# Mutating a minibinder against Spirosoma XisI

The target is the XisI protein from Spirosoma. Its binding site spans several strands and loops and a neighboring histidine-rich stretch.

Target sequence: MDTVSHYRQLIRHQLTEYASYSVGQPVRDDVVFDSDRDRYMLVSMGWDGLKHIVQPIIRIDIIDEKVWVQEDNTDRSVTDALVAAGIPKQAIVLGFHPEHLRQHTGYAVS

Starting binder, 81 residues: RSFKEVLKKGRYYPGYSDNPDVDKALTAFGKLLTANPNMTEAEAEAIADRLIAKYGVTDEDDQDSVMLLVYRLWRDHKSAQ

The predicted pose of the binder on its target:
């Protein structure tokens, strides 16, 4: 399995696990995968009282063979999970930080 | 205000801000974080409060943004260690 195909497998696996944590809750997390374009999302859907929730919680893209974490609103860093699964830190860009702050994260800037 | 409180809202309401004073506070925090790689969560929280005051971040939503974005920088720096 080549490197990018391995990243796709790891990303789908981790986001599916994150979705499993919301079973039985009024706001559920669900995955949306487009492997052909390398766009991967965990989306919260439901009702918090009268407020309709449709919110991307995690968004991960693969761009030029790097893993771009474009959003991570969780209290359990998906980036930690990706590193633990074997994705090198220098292959990860934290896209939800402005570029000038990325130097302070220890991940790739771009 | 605390990381715990802003994290509850930050899941569904991510609190990004276009206020330059929020960016100045985060820029200052990033430098402090790089200089102290073993910064604890409690230290990061205290620094965020001081930076809110230092840069005159008076709007409550922008104060929440500083707290949330500081936590995320701290979390991600710790992850990379």
């Amino acid at each position: 399995m080549d490197t990018v195909s391995h990243y796709r497998q790891l990303i789908r696996h981790q986001l599916t696990e994150y979705a499993s944590y919301s079973v039985g809750q009024p706001v559920r997390d669900d995955v949306v995968f487009d492997s052909d374009r390398d766009r991967y999302m965990l989306v919260s859907m439901g009702w918090d009282g009268l407020k309709h929730i449709v919110q991307p919680i995690i968004r991960i893209d693969i761009i030029d063979e790097k893993v771009w974490v474009q959003e991570d609103n969780t209290d359990r860093s998906v980036t930690d999970a990706l590193v633990a699964a074997g994705i090198p830190k220098q292959a990860i860009v934290l896209g939800f930080h402005p570029e000038h702050l990325r130097q302070h994260t220890g991940y790739a800037v771009s | 205000r605390s990381f715990k409180e802003v994290l509850k809202k930050g899941r569904y309401y991510p609190g990004y801000s276009d206020n330059p004073d929020v960016d100045k506070a985060l820029t200052a925090f990033g430098k402090l974080l790089t200089a102290n790689p073993n910064m604890t969560e409690a230290e990061a929280e205290a620094i965020a409060d001081r930076l809110i005051a230092k840069y005159g971040v008076t709007d409550e939503d922008d104060q929440d943004s500083v707290m949330l974005l500081v936590y995320r920088l701290w979390r991600d720096h710790k992850s990379a260690q």

The binder meets this site with a loop, helix 2 and helix 4. Each step mutates the incumbent, the best design so far. All structures and effects on binding described here come from computation rather than experiment. Target residues are labelled as such; the rest belong to the binder.

## Step 1: Leu33Val

Leu33, in helix 2, only grazes target His104. Against the incumbent, Leu33Val is predicted to bind more weakly. Valine keeps no steady target contact, and its β-branched side chain may suit the helix less well.

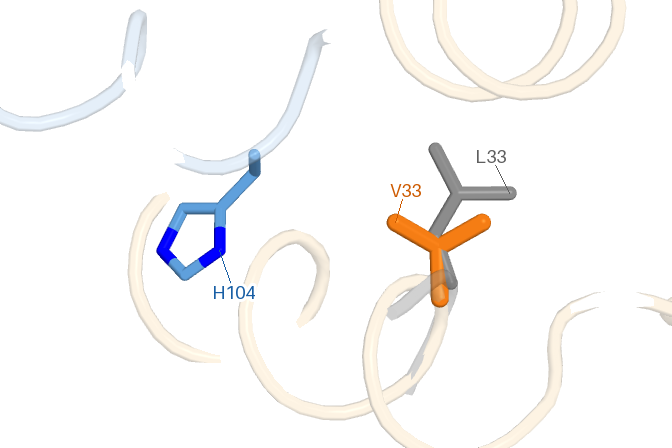
Leu33Val beside target His104, with the old side chain gray, the new one orange and target residues blue. Throughout, dashed lines are the polar contacts of just the one model drawn; a bond that most other predictions lack is treated as absent in the text.

## Step 2: Gly30Val

Gly30, in helix 2, hydrogen-bonds through its backbone to target His104. The Gly30Val variant shows poorer predicted binding. Valine rests against that histidine, but the backbone bond disappears, as does Thr34's bond to the same residue. A side chain here probably obstructs a close approach.

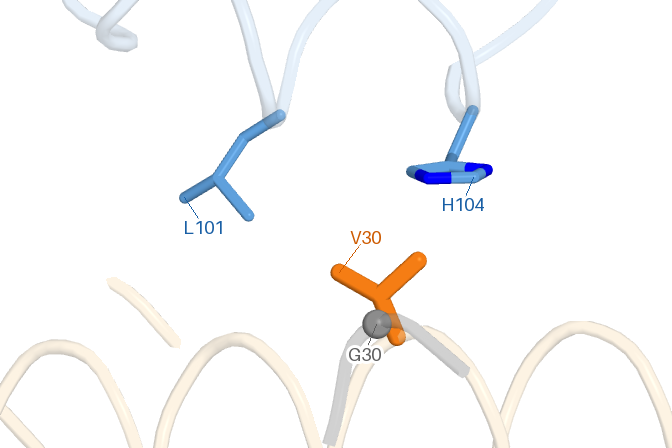
Gly30Val with target Leu101 and His104.

## Step 3: Pro14Gln

Pro14, in the loop, lightly brushes target Gln55, Glu71 and Asn73. Should Pro14Gln be made, recognition of the target is expected to improve greatly. Glutamine hydrogen-bonds to target Glu71, which proline, lacking a donor, cannot do. That bond or a freer loop backbone may explain the gain. Gln14 joins the incumbent.

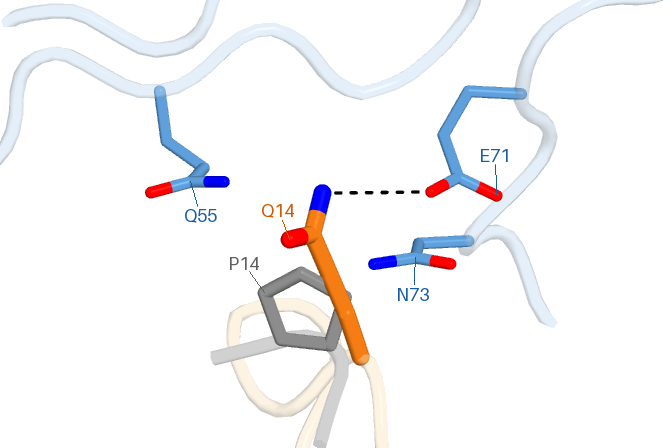
Pro14Gln with target Gln55, Glu71 and Asn73.

## Step 4: Asp23Glu

Asp23, in helix 2, hydrogen-bonds to target His100. Our model suggests that Asp23Glu severely hinders recognition of the target. Glutamate keeps the bond and adds packing against the histidine, while Tyr16 stops packing against target Glu71. These changes hardly explain so large a drop, though the longer side chain may fit awkwardly.

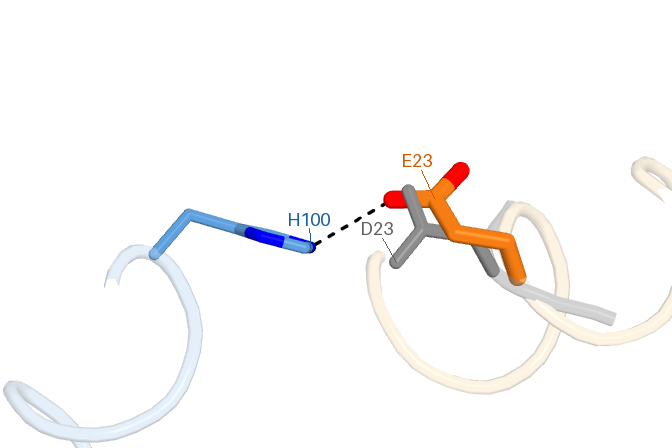
Asp23Glu with target His100.

## Step 5: Leu73Arg

Leu73, in helix 4, lies against target His97. Compared with the incumbent, Leu73Arg is predicted to be far weaker. The variant cannot be placed reliably on the target, so its contacts are unknown. A long, charged side chain plausibly fits badly in a space suited to leucine.

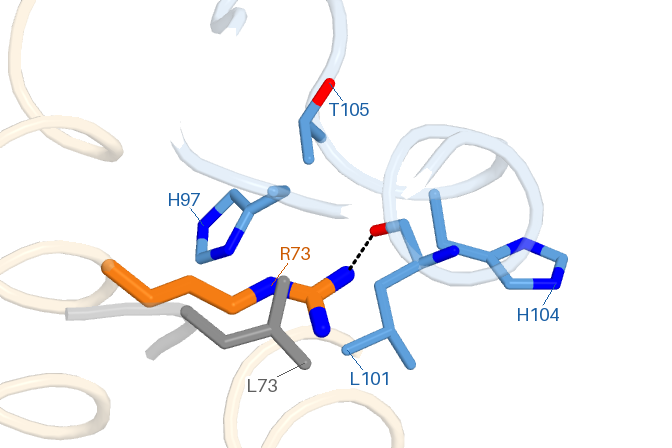
Leu73Arg with target His97, Leu101, His104 and Thr105.

## Step 6: Tyr13Ile and Asp23Ala

Tyr13, in the loop, skims target Asn73, while Asp23 bonds to target His100. The double variant shows poorer computed binding. Ile13 makes a backbone hydrogen bond to target Asn73, but Ala23 has no lasting contact. Gln14 and Tyr16 both release target Glu71, with Tyr16 turning to target Phe96 and His97. The lost polar contacts may matter, but the mutations' effects cannot be separated.

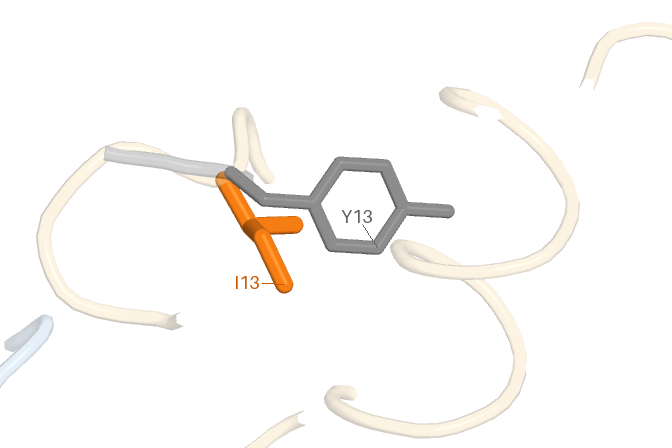
Tyr13Ile, with no target residue near enough to be drawn.

## Step 7: Arg11Asn

Arg11, in the loop, forms a salt bridge with target Asp29, hydrogen-bonds to target Ser44, leans on target Ile57 and bonds through its backbone to target Asn73. With Arg11Asn, recognition is expected to deteriorate sharply. Asparagine retains only a faint contact with target Asn73, and Tyr12 loses packing against target Ser44, Ile53 and Gln55. Arginine's reach and charge likely anchor this part of the loop.

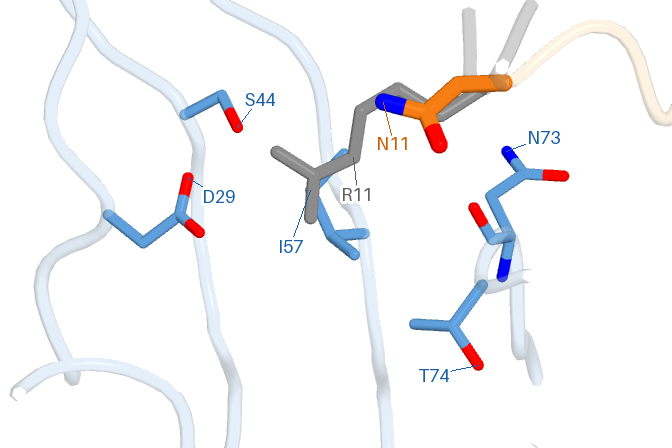
Arg11Asn with target Asp29, Ser44, Ile57, Asn73 and Thr74.

## Step 8: Thr34His and Ala80Ser

Thr34, in helix 2, hydrogen-bonds to target His104. Ala80, in helix 4, sits against target Gly106 and Tyr107 and bonds through its backbone to target Lys89. Our model suggests that Thr34His with Ala80Ser strongly hinders recognition. His34 merely brushes target Gln103 and His104. Ser80 gains a bond to the backbone of target Thr105 but loses the packing against target Tyr107. Either loss could be responsible.

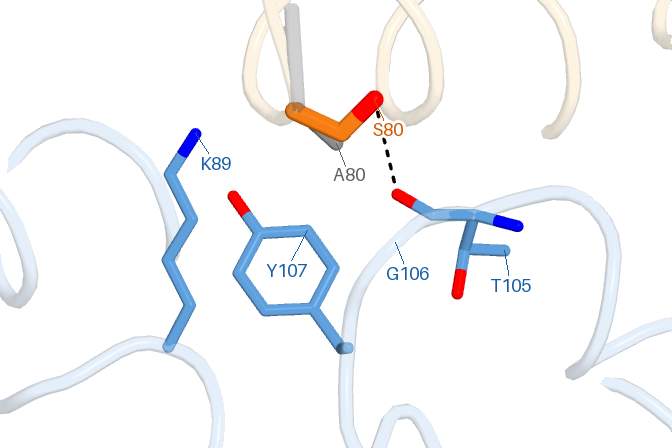
Ala80Ser with target Lys89, Thr105, Gly106 and Tyr107.

## Step 9: Leu73Met

Leu73 rests on target His97. Relative to the incumbent, Leu73Met is weaker in the prediction. Methionine preserves that contact, yet Gln14 and Tyr16 lose their bonds to target Glu71. Hydrophobicity alone seems insufficient: leucine's compact, branched shape may help seat the whole binder.

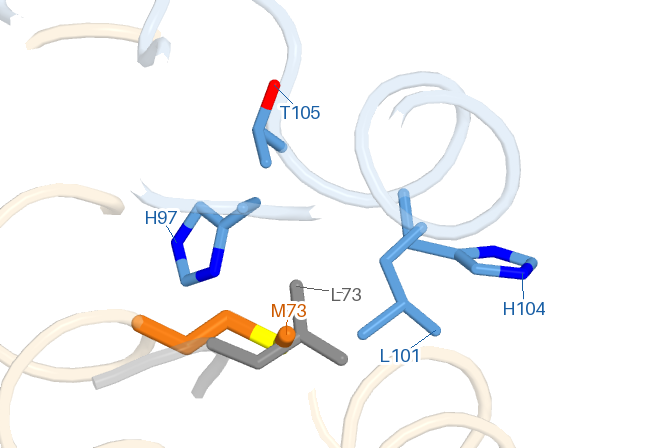
Leu73Met with target His97, Leu101, His104 and Thr105.

## Step 10: Lys31Glu

Lys31, in helix 2, makes only glancing contact with target His104. The Lys31Glu variant shows better predicted binding. Glutamate is just as peripheral, so contacts do not explain the gain; a negative charge may be more welcome near the target's histidines. Glu31 is carried forward.

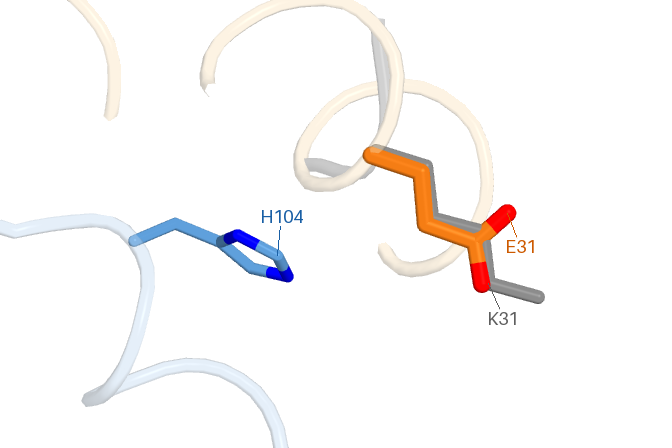
Lys31Glu with target His104.

## Step 11: Gly30Asp and Leu73Phe

Gly30's backbone bonds to target His104, and Leu73 lies against target His97. Should Gly30Asp and Leu73Phe be made together, recognition is predicted to deteriorate greatly. Asp30 bonds to target His104 and touches target Leu101, while Phe73 spreads across target His97, Leu101 and Thr105. In the loop, however, Arg11 loses its bond to target Asn73, and Tyr12 leaves target Ser44 and Ile57. Added bulk at either position may shift the binder, so that local gains cost contacts elsewhere.

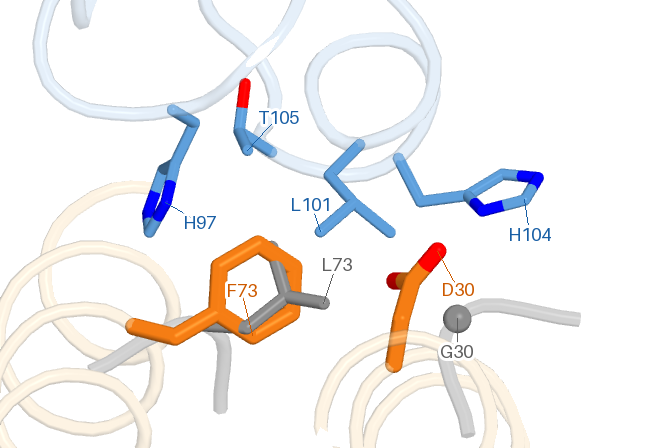
Leu73Phe and Gly30Asp with target His97, Leu101, His104 and Thr105.

## Step 12: Arg72Ile

Arg72, in helix 4, forms a salt bridge with target Glu71, bonds to the backbone of target Asp72 and lies along target Phe96. Our model suggests that Arg72Ile greatly impairs recognition. Isoleucine packs against target Phe96 and His97 but cannot make the polar contacts, and Arg11 loses its hold on target Asp29, Ser44 and Ile57. This acidic patch apparently wants a positive charge as well as packing.

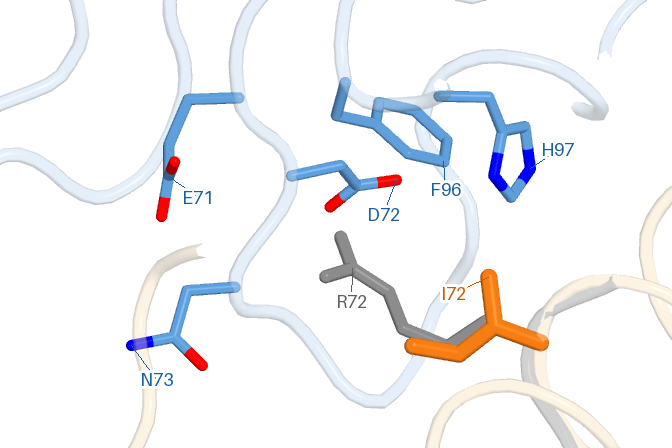
Arg72Ile with target Glu71, Asp72, Asn73, Phe96 and His97.

## Step 13: Arg75Ile

Arg75, in helix 4, has only slight contact with target Thr74 and Phe96. Set against the incumbent, Arg75Ile is predicted to be weaker. Isoleucine finds no stable partner, and Arg11 loses its bond to target Ser44. Even a loosely engaged arginine may help through its attraction to nearby acidic residues.

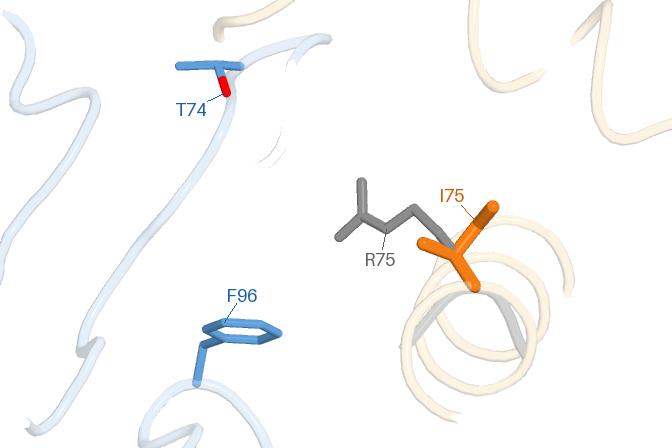
Arg75Ile with target Thr74 and Phe96.

## Step 14: Arg11Asn and Leu26Val

Arg11 engages target Asp29, Ser44, Ile57 and Asn73, while Leu26, in helix 2, packs against target Leu101. The double variant shows far poorer predicted binding. No dependable binding arrangement emerges. Since Arg11Asn alone is already very costly in the model, this reveals little about Leu26Val.

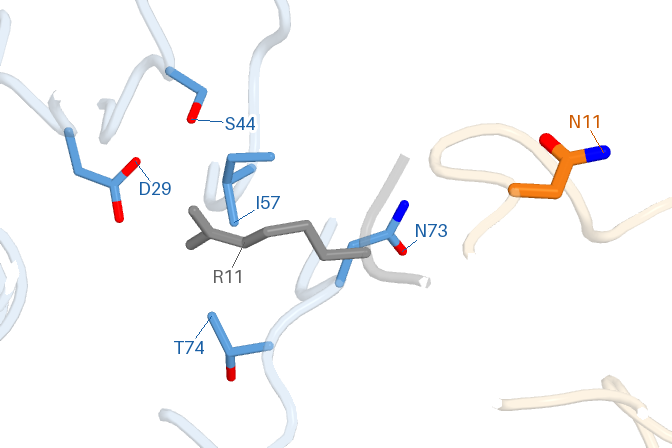
Arg11Asn, laid onto the earlier design's pose, with target Asp29, Ser44, Ile57, Asn73 and Thr74.

## Step 15: Asp76Ser and His77Lys

In helix 4, Asp76 touches target Leu94 and hydrogen-bonds to target His97, while His77 bonds to the backbone of target His104. With Asp76Ser and His77Lys, recognition is expected to improve. Serine keeps the bond to target His97, both new residues settle against target Thr105, and Ser79 gains a bond to target Tyr107. The helix may sit more snugly, though neither mutation can be credited alone. Both enter the incumbent.

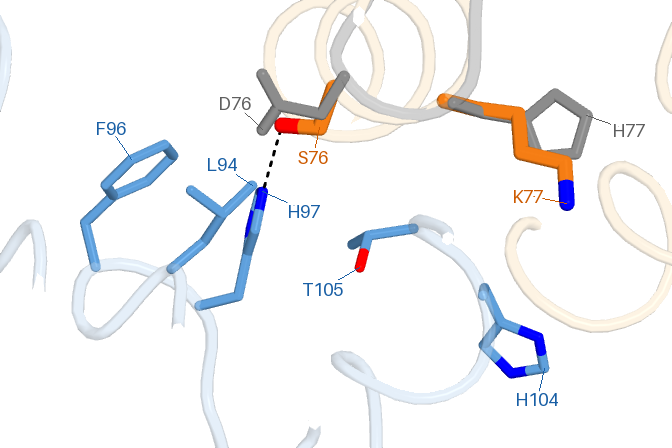
Asp76Ser and His77Lys with target Leu94, Phe96, His97, His104 and Thr105.

## Step 16: Ser76Ala

Ser76 hydrogen-bonds to target His97 and touches target Thr105. Our model suggests that Ser76Ala severely hinders recognition. Alanine packs against target Thr105 and Tyr107 but cannot bond to the histidine. Thr27's bond to target His100 and Ser79's to target Tyr107 also vanish. The likely cause is losing the hydrogen bond that both aspartate and serine supply here.

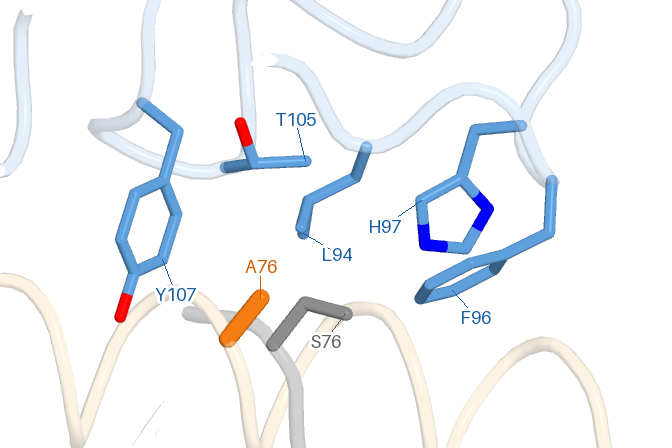
Ser76Ala with target Leu94, Phe96, His97, Thr105 and Tyr107.

## The resulting design

The best design carries Pro14Gln, Lys31Glu, Asp76Ser and His77Lys. It is predicted to bind far better than the start, with a confidently modelled interface.

Final sequence: RSFKEVLKKGRYYQGYSDNPDVDKALTAFGELLTANPNMTEAEAEAIADRLIAKYGVTDEDDQDSVMLLVYRLWRSKKSAQ

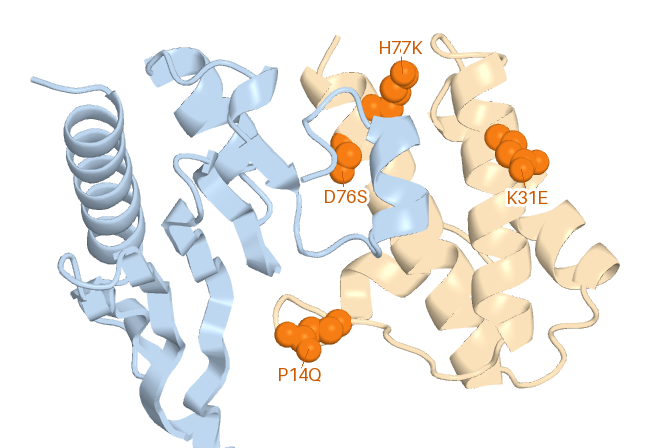
The whole final complex, with the target pale blue, the binder pale orange and side chains that differ from the start as orange spheres.

## What this target wants

Toward the target's acidic residues, the predictions favor long, positive side chains: Arg11 for target Asp29, Arg72 for target Glu71, and Arg75, which reaches target Asp80 in the final model. Tyr12 supplies aromatic packing across the target's strands. Glutamine is preferred to proline at 14, although its bond to target Glu71 is not evident in the final model.

Around the target's histidines, they favor compact side chains: Asp23 bonding to target His100, Gly30 and Thr34 bonding to target His104, and Leu73 and Ser76 against target His97. Position 76 appears to need a hydrogen-bonding group, and serine works well there alongside Lys77. Glutamate is preferred to lysine at 31, and leucine to valine at 33.

The predictions argue against replacing those arginines with short or nonpolar residues, lengthening Asp23, adding bulk at 30, or exchanging Leu73 for a longer or larger residue. Extra local contacts often accompany weaker predicted binding, so judge each mutation by the whole interface.